# Mutations in an antibody Fv designed against a DUF4160 protein

The target is a DUF4160 domain-containing protein from Pseudomonadota, and the sequence used may be a single domain of it.

Target sequence: MHKNLSIPTIHRFANMTIRVNVPDHRPPHVHVVMSDLRDAFVDLATLAMTSRTLRASDITDALIWIEANRAYATQIFTECNP

Starting Fv: VH: QVQLKQSDAELVKPGASVKISCKASGYTDTDYFMHWVKQKPEQGLDWIGYIFVGRGYTKYNEKFKDKVTLTADKSSSTASMHLNSLTSEDSAVYFCKRLNGAFDYWGQGTTLTVSS VL: DILMTQSHKFMSTSVGDRVSITCKASQDIYTLLAWYQQKPGRSPKVLIYSASSRHTGVPDRFTGSGSGTDFTLTISNVQSEDLTDYFCQQTFPNPYTFGVGTKLELK

Co-folded model of the target and the binder:
Amino acid sequence: MHKNLSIPTIHRFANMTIRVNVPDHRPPHVHVVMSDLRDAFVDLATLAMTSRTLRASDITDALIWIEANRAYATQIFTECNP
Amino acid sequence: QVQLKQSDAELVKPGASVKISCKASGYTDTDYFMHWVKQKPEQGLDWIGYIFVGRGYTKYNEKFKDKVTLTADKSSSTASMHLNSLTSEDSAVYFCKRLNGAFDYWGQGTTLTVSS
Amino acid sequence: DILMTQSHKFMSTSVGDRVSITCKASQDIYTLLAWYQQKPGRSPKVLIYSASSRHTGVPDRFTGSGSGTDFTLTISNVQSEDLTDYFCQQTFPNPYTFGVGTKLELK
Repeated sequence: MHKNLSIPTIHRFANMTIRVNVPDHRPPHVHVVMSDLRDAFVDLATLAMTSRTLRASDITDALIWIEANRAYATQIFTECNP
Repeated sequence: QVQLKQSDAELVKPGASVKISCKASGYTDTDYFMHWVKQKPEQGLDWIGYIFVGRGYTKYNEKFKDKVTLTADKSSSTASMHLNSLTSEDSAVYFCKRLNGAFDYWGQGTTLTVSS
Repeated sequence: DILMTQSHKFMSTSVGDRVSITCKASQDIYTLLAWYQQKPGRSPKVLIYSASSRHTGVPDRFTGSGSGTDFTLTISNVQSEDLTDYFCQQTFPNPYTFGVGTKLELK
């Protein structure tokens, strides 16, 4: 028996990853997770960032990637969280 | 609260260049997307592109790539749009806009008139 | 580029009525659709983002609906200040294209 593991990571940087959690709730969003496990929630419609520990300047590369790949991230979120 | 103040209306001759500025105030956030939009009455609204102010990263609508250059000065919280080789087709109102979380901020618009 | 079509450039209504303004995308944009209101001589302001999420301070008579390619802005109990221009914009892939707008006029 083989499980077909869902890969929640949609992009990787040296020090952080962008993930779609499964299951997760609407509205469509992604998680940015640092190598030290600090994290941020980023809304795909507004690009609003929510984090207890991170500021936008800590995840600049992720914000740029999310904006440029909003369509792809939204597709993945929707497919993983029908 | 964020306010976006754009530079004054411009009347220029064909072939000239112009800079339209957009100064943000009321926030200390230096890492954000500033978008630019062109509005002509007969053609509606066109998205021009954006600059990510913290890094100077830009993205352009291909339609405007050869006409427009976007710049930003992080220390003065000012984004600028440079338009070159002006023609009457460039006559329009130009807006800067910023989406900051659930808030939508628009500049007041800058009217550009290109007339011989 | 994604073409955003608002099939009615003008719509007539009366104060107190219910009106629906439509927007169609040339391909699936999921829910990444915004609605804007613009009064003469003013900058646009967002009413709805993500197809159905009302922006802060927007009266609850404004309702957004739809997903995929077909979207609707519904105004219930139309007020005189609502008789102005409405635009949709897709925010899915760049270039982030707009519909040509719908002008809501007094019947």

The site is a helical face running from Ala56 to Thr78, together with the neighboring stretch from Asp43 to Ala48. Antibody residues carry the prefix VH or VL, and unprefixed residues are the target's. Numbering is sequential along each chain. All structures and outcomes here come from model predictions, not from experiments. Each variant is built on and compared with the current lead, initially the starting Fv.

## Variant 1

VL Ser53 to Pro is paired with VL Pro93 to Ala. Neither original residue makes steady contact with the target. The variant is predicted to bind better and becomes the current lead.

VL Pro53 only grazes Pro27, and VL Ala93 stays clear. Elsewhere, VL Leu32 gains Leu44, VL Phe92 gains Thr74, and VL Thr91 hydrogen-bonds to the Ala45 backbone. Proline restricts backbone shape, so either mutation may help by resettling a loop.

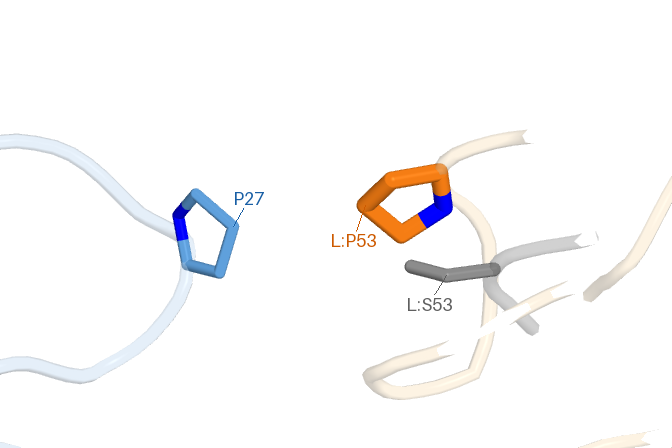
VL Ser53 to Pro near Pro27, with the old side chain gray, the new one orange and target residues blue. These views use one predicted model apiece and draw its polar contacts as dashes; the description keeps to bonds found in a majority of the models.

## Variant 2

The mutations are VH Tyr50 to Lys, VH Leu99 to Tyr and VL Thr91 to Tyr. VH Tyr50 hydrogen-bonds to and lies against Glu67, VH Leu99 touches Thr46, and VL Thr91 hydrogen-bonds to Ala45 and Arg70. This combination scores far below the current lead.

No reliable binding pose emerges. Losing the ring at Glu67 or crowding the interface with new tyrosines could be responsible.

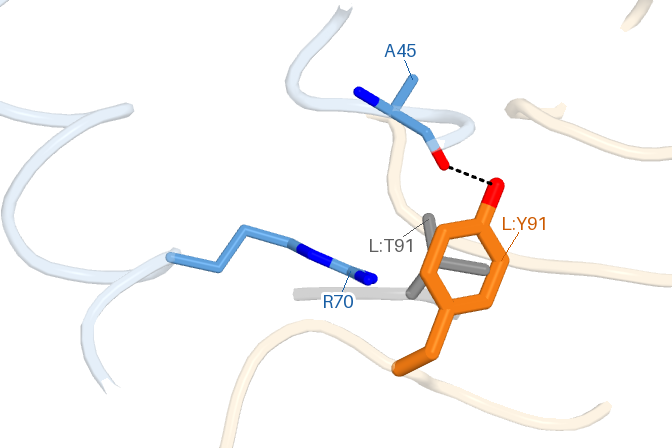
VL Thr91 to Tyr, with Ala45 and Arg70.

## Variant 3

VH Tyr57 to Ala and VH Leu99 to Ser shorten side chains that rest on Ile64 and Thr46, respectively. Both together are predicted to be tolerated, and the current lead stays.

VH Ala57 leaves the target, and VH Ser99 only brushes Thr46. Neither original contact appears essential in this background.

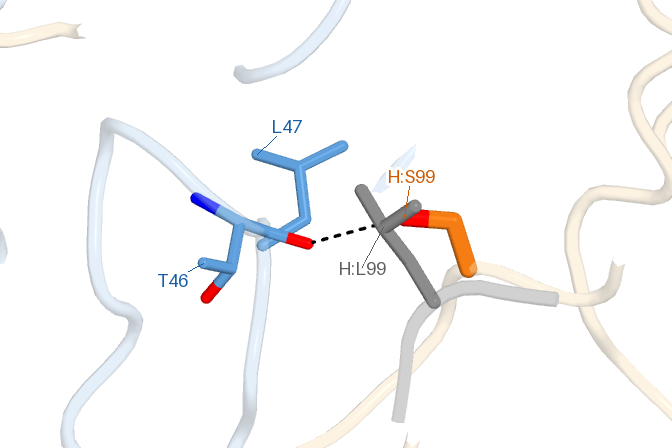
VH Leu99 to Ser, with Thr46 and Leu47.

## Variant 4

This variant combines VH Phe33 to Pro, VH Tyr57 to Asn and VL Leu32 to Trp. VH Phe33 covers Leu47, Leu63 and Glu67, VH Tyr57 meets Ile64, and VL Leu32 sits among Leu44, Ala45, Arg70 and Thr74. It is predicted to bind far worse.

The complex cannot be placed with confidence. Since the VH Tyr57 ring proved dispensable, likelier causes are lost hydrophobic cover at VH 33 or excess bulk at VL 32.

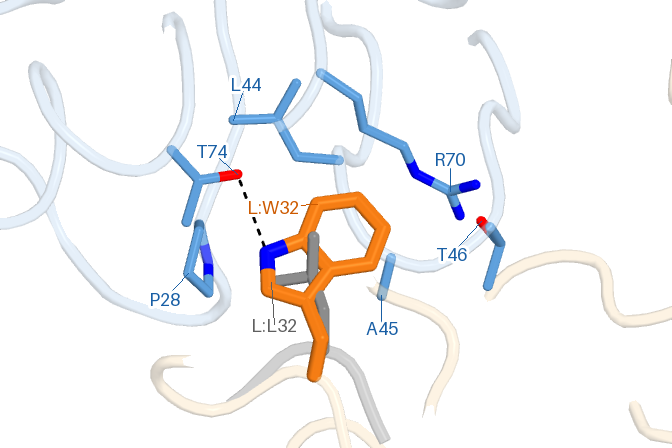
VL Leu32 to Trp, with Leu44, Ala45, Arg70 and Thr74.

## Variant 5

VH Gly101 to Asp accompanies VL Tyr49 to Arg. The glycine lightly touches Thr46, Ala48 and Met49, while the tyrosine lies on Thr46. The variant scores level with the current lead and is not kept.

VH Asp101 skims Ala48 and Met49, and VL Arg49 preserves the Thr46 contact. This margin seems open enough to accommodate charged side chains.

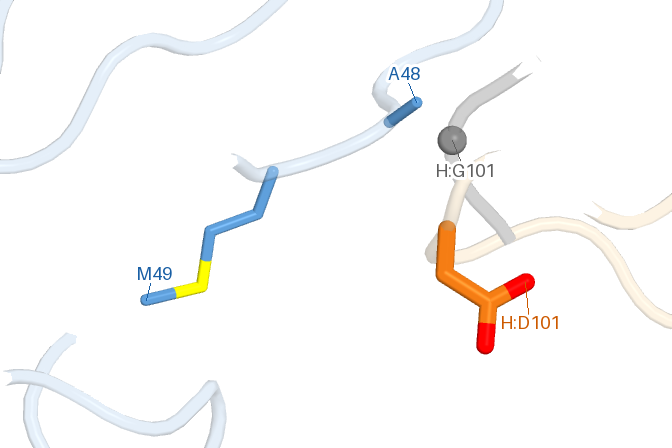
VH Gly101 to Asp, with Ala48 and Met49.

## Variant 6

Here VH Asp31 to Ser joins VH Tyr57 to Leu and VL Phe92 to Asp. The original residues contact Ala56 and Ser57, Ile64, and Ala71 and Thr74, respectively. The set is predicted to be severely damaging.

No dependable pose results. Placing a carboxylate against the methyl groups of Ala71 and Thr74 is a plausible cost, although no mutation is tested alone.

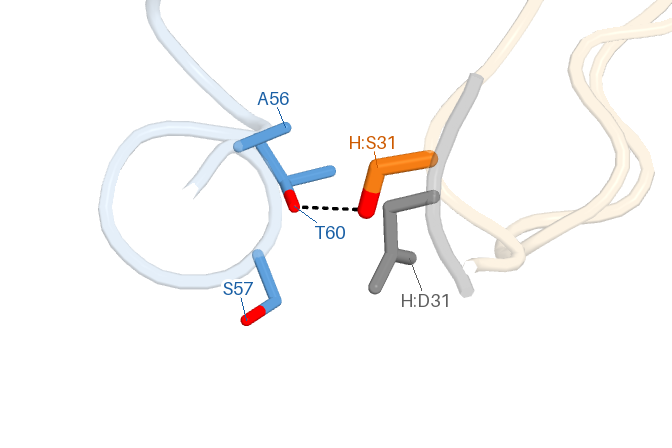
VH Asp31 to Ser, with Ala56, Ser57 and Thr60.

## Variant 7

VH Arg55 to Tyr is combined with VL Thr31 to Ile. The arginine forms a salt bridge with Asp61 and leans on Ile64, and the threonine grazes Pro28. The pair scores far below the current lead.

VH Tyr55 lies on Thr60 and Ile64, and VL Ile31 presses against Pro28. However, the salt bridge disappears, as do the contacts that VL Leu32, VL Thr91 and VL Phe92 gained in variant 1. The new nonpolar contacts apparently cannot offset these losses.

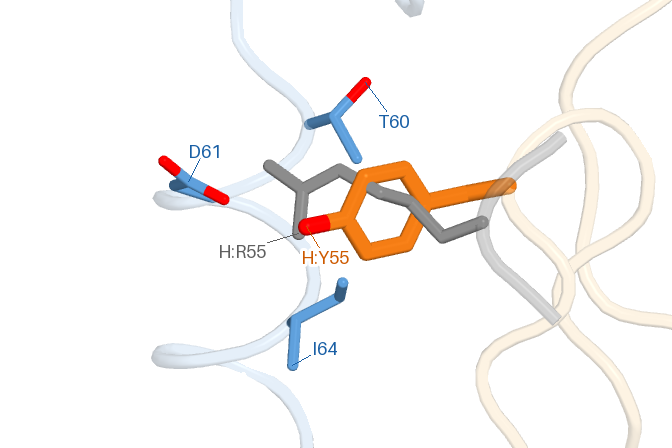
VH Arg55 to Tyr, with Thr60, Asp61 and Ile64.

## Variant 8

The mutations are VH Arg55 to Lys, VL Thr91 to Asn and VL Asn94 to Ala. VH Arg55 engages Asp61 and Ile64, VL Thr91 hydrogen-bonds to Ala45 and Arg70, and VL Asn94 has no steady partner. Together they are predicted to be advantageous, and all enter the current lead.

VH Lys55 retains the Asp61 salt bridge and rests on Thr60. VL Asn91 keeps the backbone hydrogen bond with Arg70 but loses Ala45, and VL Ala94 remains off the target. The retained charge probably suits this acidic spot, but the contacts do not explain the gain.

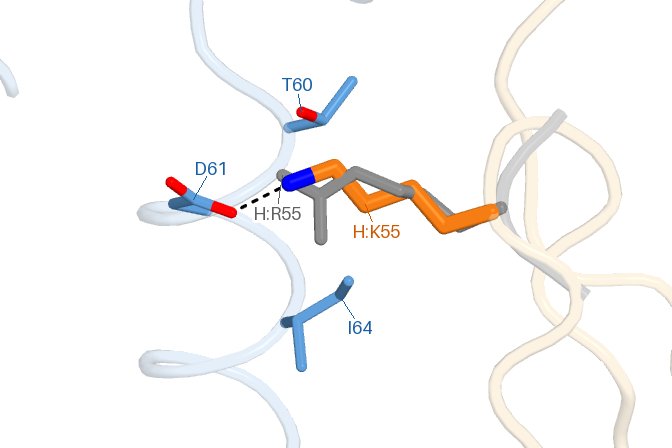
VH Arg55 to Lys, with Thr60, Asp61 and Ile64.

## Variant 9

VH Leu99 to Phe and VH Gly101 to Asn alter CDR-H3. In the current lead, the leucine only brushes Thr46 and Ala48, and the glycine Ala48 and Met49. Predicted binding is essentially unchanged, so neither is kept.

VH Phe99 settles on Thr46, while VH Asn101 remains a glancing contact. Extra packing on Thr46 seems to offer little.

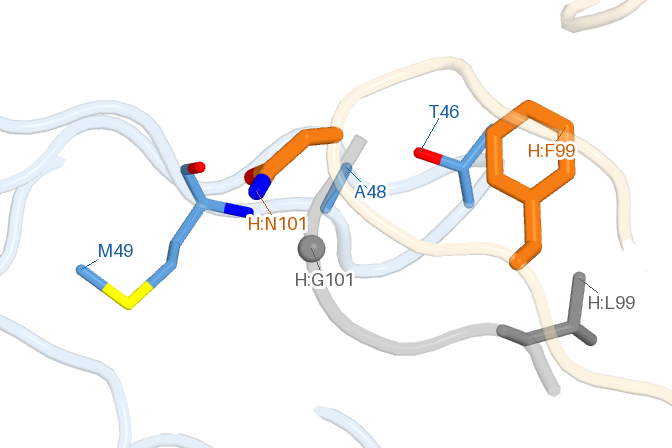
VH Leu99 to Phe and VH Gly101 to Asn, with Thr46, Ala48 and Met49.

## Variant 10

VH Tyr32 to Met, VL Ser52 to Arg and VL His55 to Gln replace residues with no steady target contact. The variant scores above the current lead and replaces it.

VH Met32 lightly touches Ala56 and Leu63, while the new VL residues stay clear. VH Asp29 takes over the packing on Ala56 from VH Asp31, and VH Leu99 now sits against Ala48. The benefit may therefore be indirect, through repositioned loops.

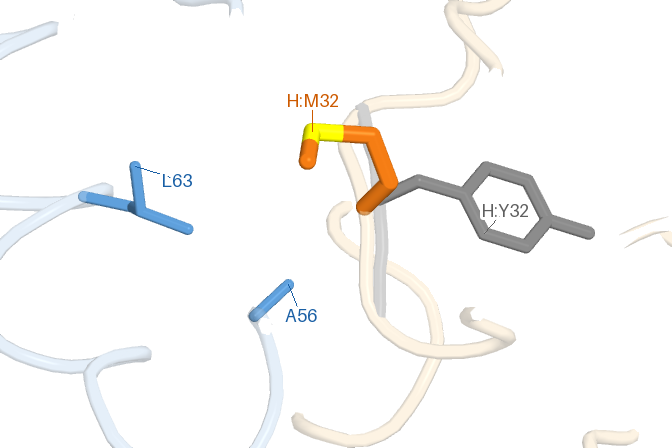
VH Tyr32 to Met, with Ala56 and Leu63.

## Variant 11

This variant carries VH Met32 to Leu, VH Leu99 to Ile and VL Asn91 to Lys. The methionine grazes Ala56 and Leu63, the leucine meets Ala48, and the asparagine has its backbone hydrogen bond with Arg70. It is predicted to bind worse.

VH Leu32 packs against Ala56, and VH Ile99 shifts to Thr46. VL Lys91 keeps the Arg70 bond and adds packing and a hydrogen bond at Ala45. Losing Ala48, or bringing a positive charge near Arg70, may outweigh these additions.

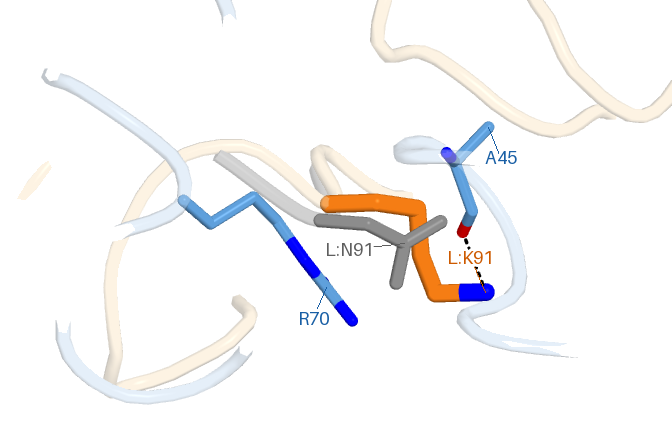
VL Asn91 to Lys, with Ala45 and Arg70.

## Variant 12

VL Tyr30 to Ser comes with VL Leu32 to Tyr and VL Asn91 to Tyr. VL Tyr30 spans Thr74, Gln75 and Thr78, VL Leu32 contacts Leu44, Ala45, Arg70 and Thr74, and VL Asn91 bonds to Arg70. The result scores far below the current lead.

VL Ser30 retains only a faint Thr74 contact. The new tyrosines keep their predecessors' partners, with VL Tyr32 adding a hydrogen bond to Thr74 and VL Tyr91 packing on Ala45. Elsewhere, VH Lys59, VH Leu99 and VL Phe92 lose packing. Uncovering the helix probably hurts, and the added rings may displace the Fv.

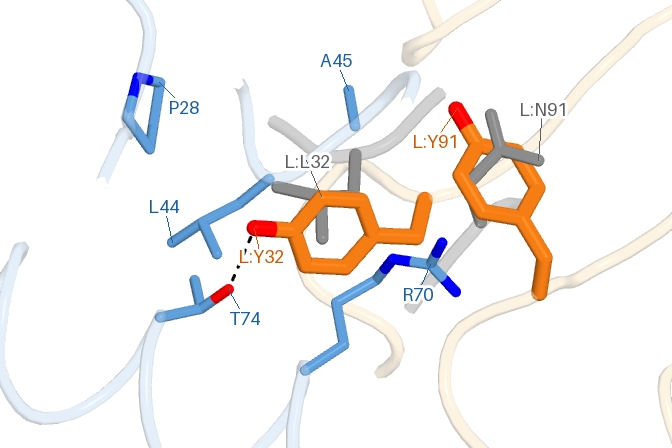
VL Leu32 to Tyr and VL Asn91 to Tyr, with Leu44, Ala45, Arg70 and Thr74.

## Variant 13

VH Leu99 to Phe is paired with VL Thr31 to Asn. The leucine rests on Ala48, and the threonine skims Pro28. The combination is predicted to be damaging.

VH Phe99 moves to Thr46, and VL Asn31 leaves the target. VL Phe92 gains Gln75, but VH Lys59, VL Leu32 and VL Tyr96 lose packing on Glu67, Leu44 and Arg70, respectively. VH Phe99 was tolerated in variant 9, so the cost may lie in the VL mutation or in surrendering the since-improved Ala48 contact.

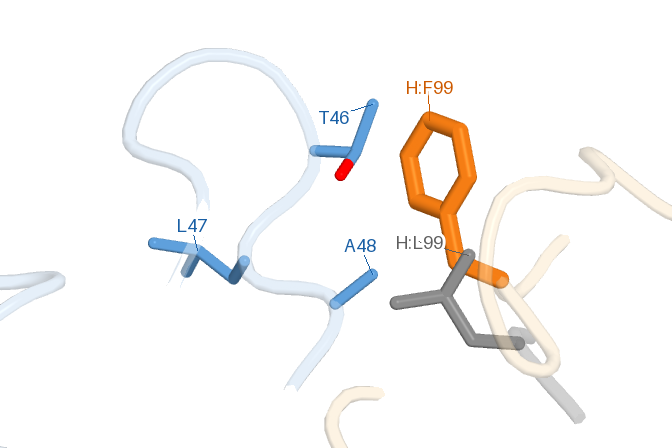
VH Leu99 to Phe, with Thr46, Leu47 and Ala48.

## Variant 14

The mutations are VH Asp29 to Arg, VL Ser50 to Asn and VL Tyr96 to Asn. VH Asp29 touches Ala56 and hydrogen-bonds to its backbone, and VL Ser50 brushes Pro27, Pro28 and Ala45. VL Tyr96 both contacts and hydrogen-bonds to Glu67 and Arg70. Predicted binding is far worse.

VH Arg29 and VL Asn96 hardly reach Ala56 and Glu67, respectively, and VH Lys59 loses its salt bridge with Glu67. VL Asn50 packs on Ala45 and VL Phe92 gains a backbone hydrogen bond with Ala71, but the broken polar network probably dominates.

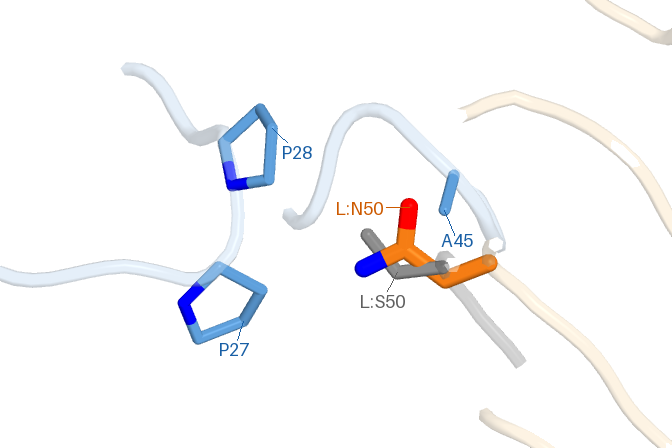
VL Ser50 to Asn, with Pro27, Pro28 and Ala45.

## Variant 15

VH Phe52 to Ile, VL Leu32 to Arg and VL Tyr49 to Ile are introduced together. VH Phe52 covers Thr60, Leu63 and Ile64, VL Leu32 contacts Leu44, Ala45, Arg70 and Thr74, and VL Tyr49 meets Thr46. The variant scores below the current lead.

VH Ile52 no longer reaches Leu63, and VL Arg32 keeps only Ala45, possibly repelled by Arg70. VL Ile49 touches both Ala45 and Thr46, while VH Lys55 loses Ile64 and VH Leu99 loses Ala48. Thinner hydrophobic packing is a likely cause.

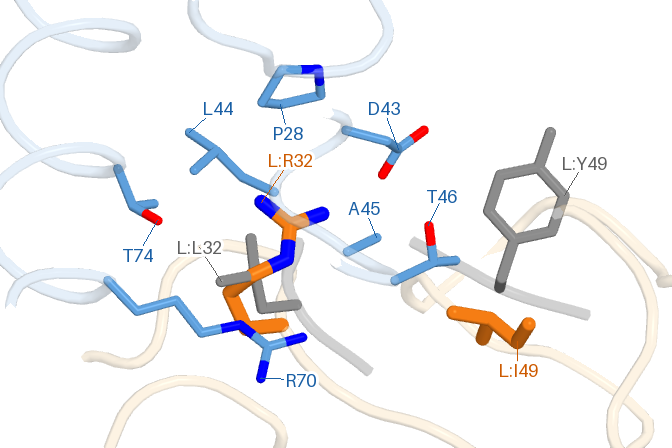
VL Leu32 to Arg and VL Tyr49 to Ile, with Leu44, Ala45, Thr46, Arg70 and Thr74.

## Variant 16

VL Ile29 to Val and VL Ala51 to Ser change residues without steady target contacts. Both together are predicted to be tolerated, and the current lead stands.

Neither replacement reaches the target, consistent with such modest changes having little effect.

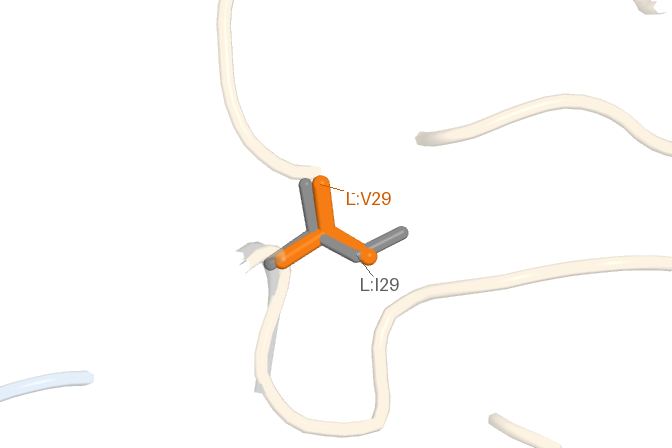
VL Ile29 to Val, with no target residue close enough to be drawn.

## The final design and what the target favors

The best design is variant 10, which carries the mutations of variants 1, 8 and 10. It is predicted to bind far better than the starting Fv, with a confidently modelled interface.

Final Fv: VH: QVQLKQSDAELVKPGASVKISCKASGYTDTDMFMHWVKQKPEQGLDWIGYIFVGKGYTKYNEKFKDKVTLTADKSSSTASMHLNSLTSEDSAVYFCKRLNGAFDYWGQGTTLTVSS VL: DILMTQSHKFMSTSVGDRVSITCKASQDIYTLLAWYQQKPGRSPKVLIYSARPRQTGVPDRFTGSGSGTDFTLTISNVQSEDLTDYFCQQNFAAPYTFGVGTKLELK

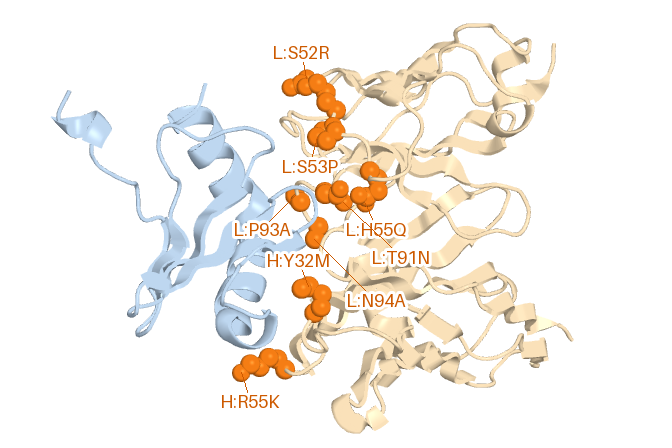
The final complex, with the target pale blue, the Fv pale orange and side chains that differ from the start as orange spheres.

Mutations were always combined, so individual preferences are inferences. The predictions favor aromatic cover along the helical face: VH Phe33 over Leu47 and Leu63, VH Phe52 over Thr60 to Ile64, and VL Phe92 and VL Tyr30 over Ala71 to Thr78. They also favor hydrogen-bonding tyrosines at VH 50 and VL 96 around Glu67 and Arg70, supported by VH Lys59, and VH Asp29 at the Ala56 backbone. A positive side chain suits VH 55 near Asp61, although that salt bridge is not evident in the final model. Leucine suits VL 32 and VH 99, and a small polar residue suits VL 91. VH 101 appears more permissive.

The predictions disfavor combinations that put bulky or positive residues at VL 32 or VL 91, replace VL Thr31, or strip away these aromatic anchors. Added contacts alone do not ensure better predicted binding, and much of the gain accompanies mutations at the rim of the interface that leave its core intact.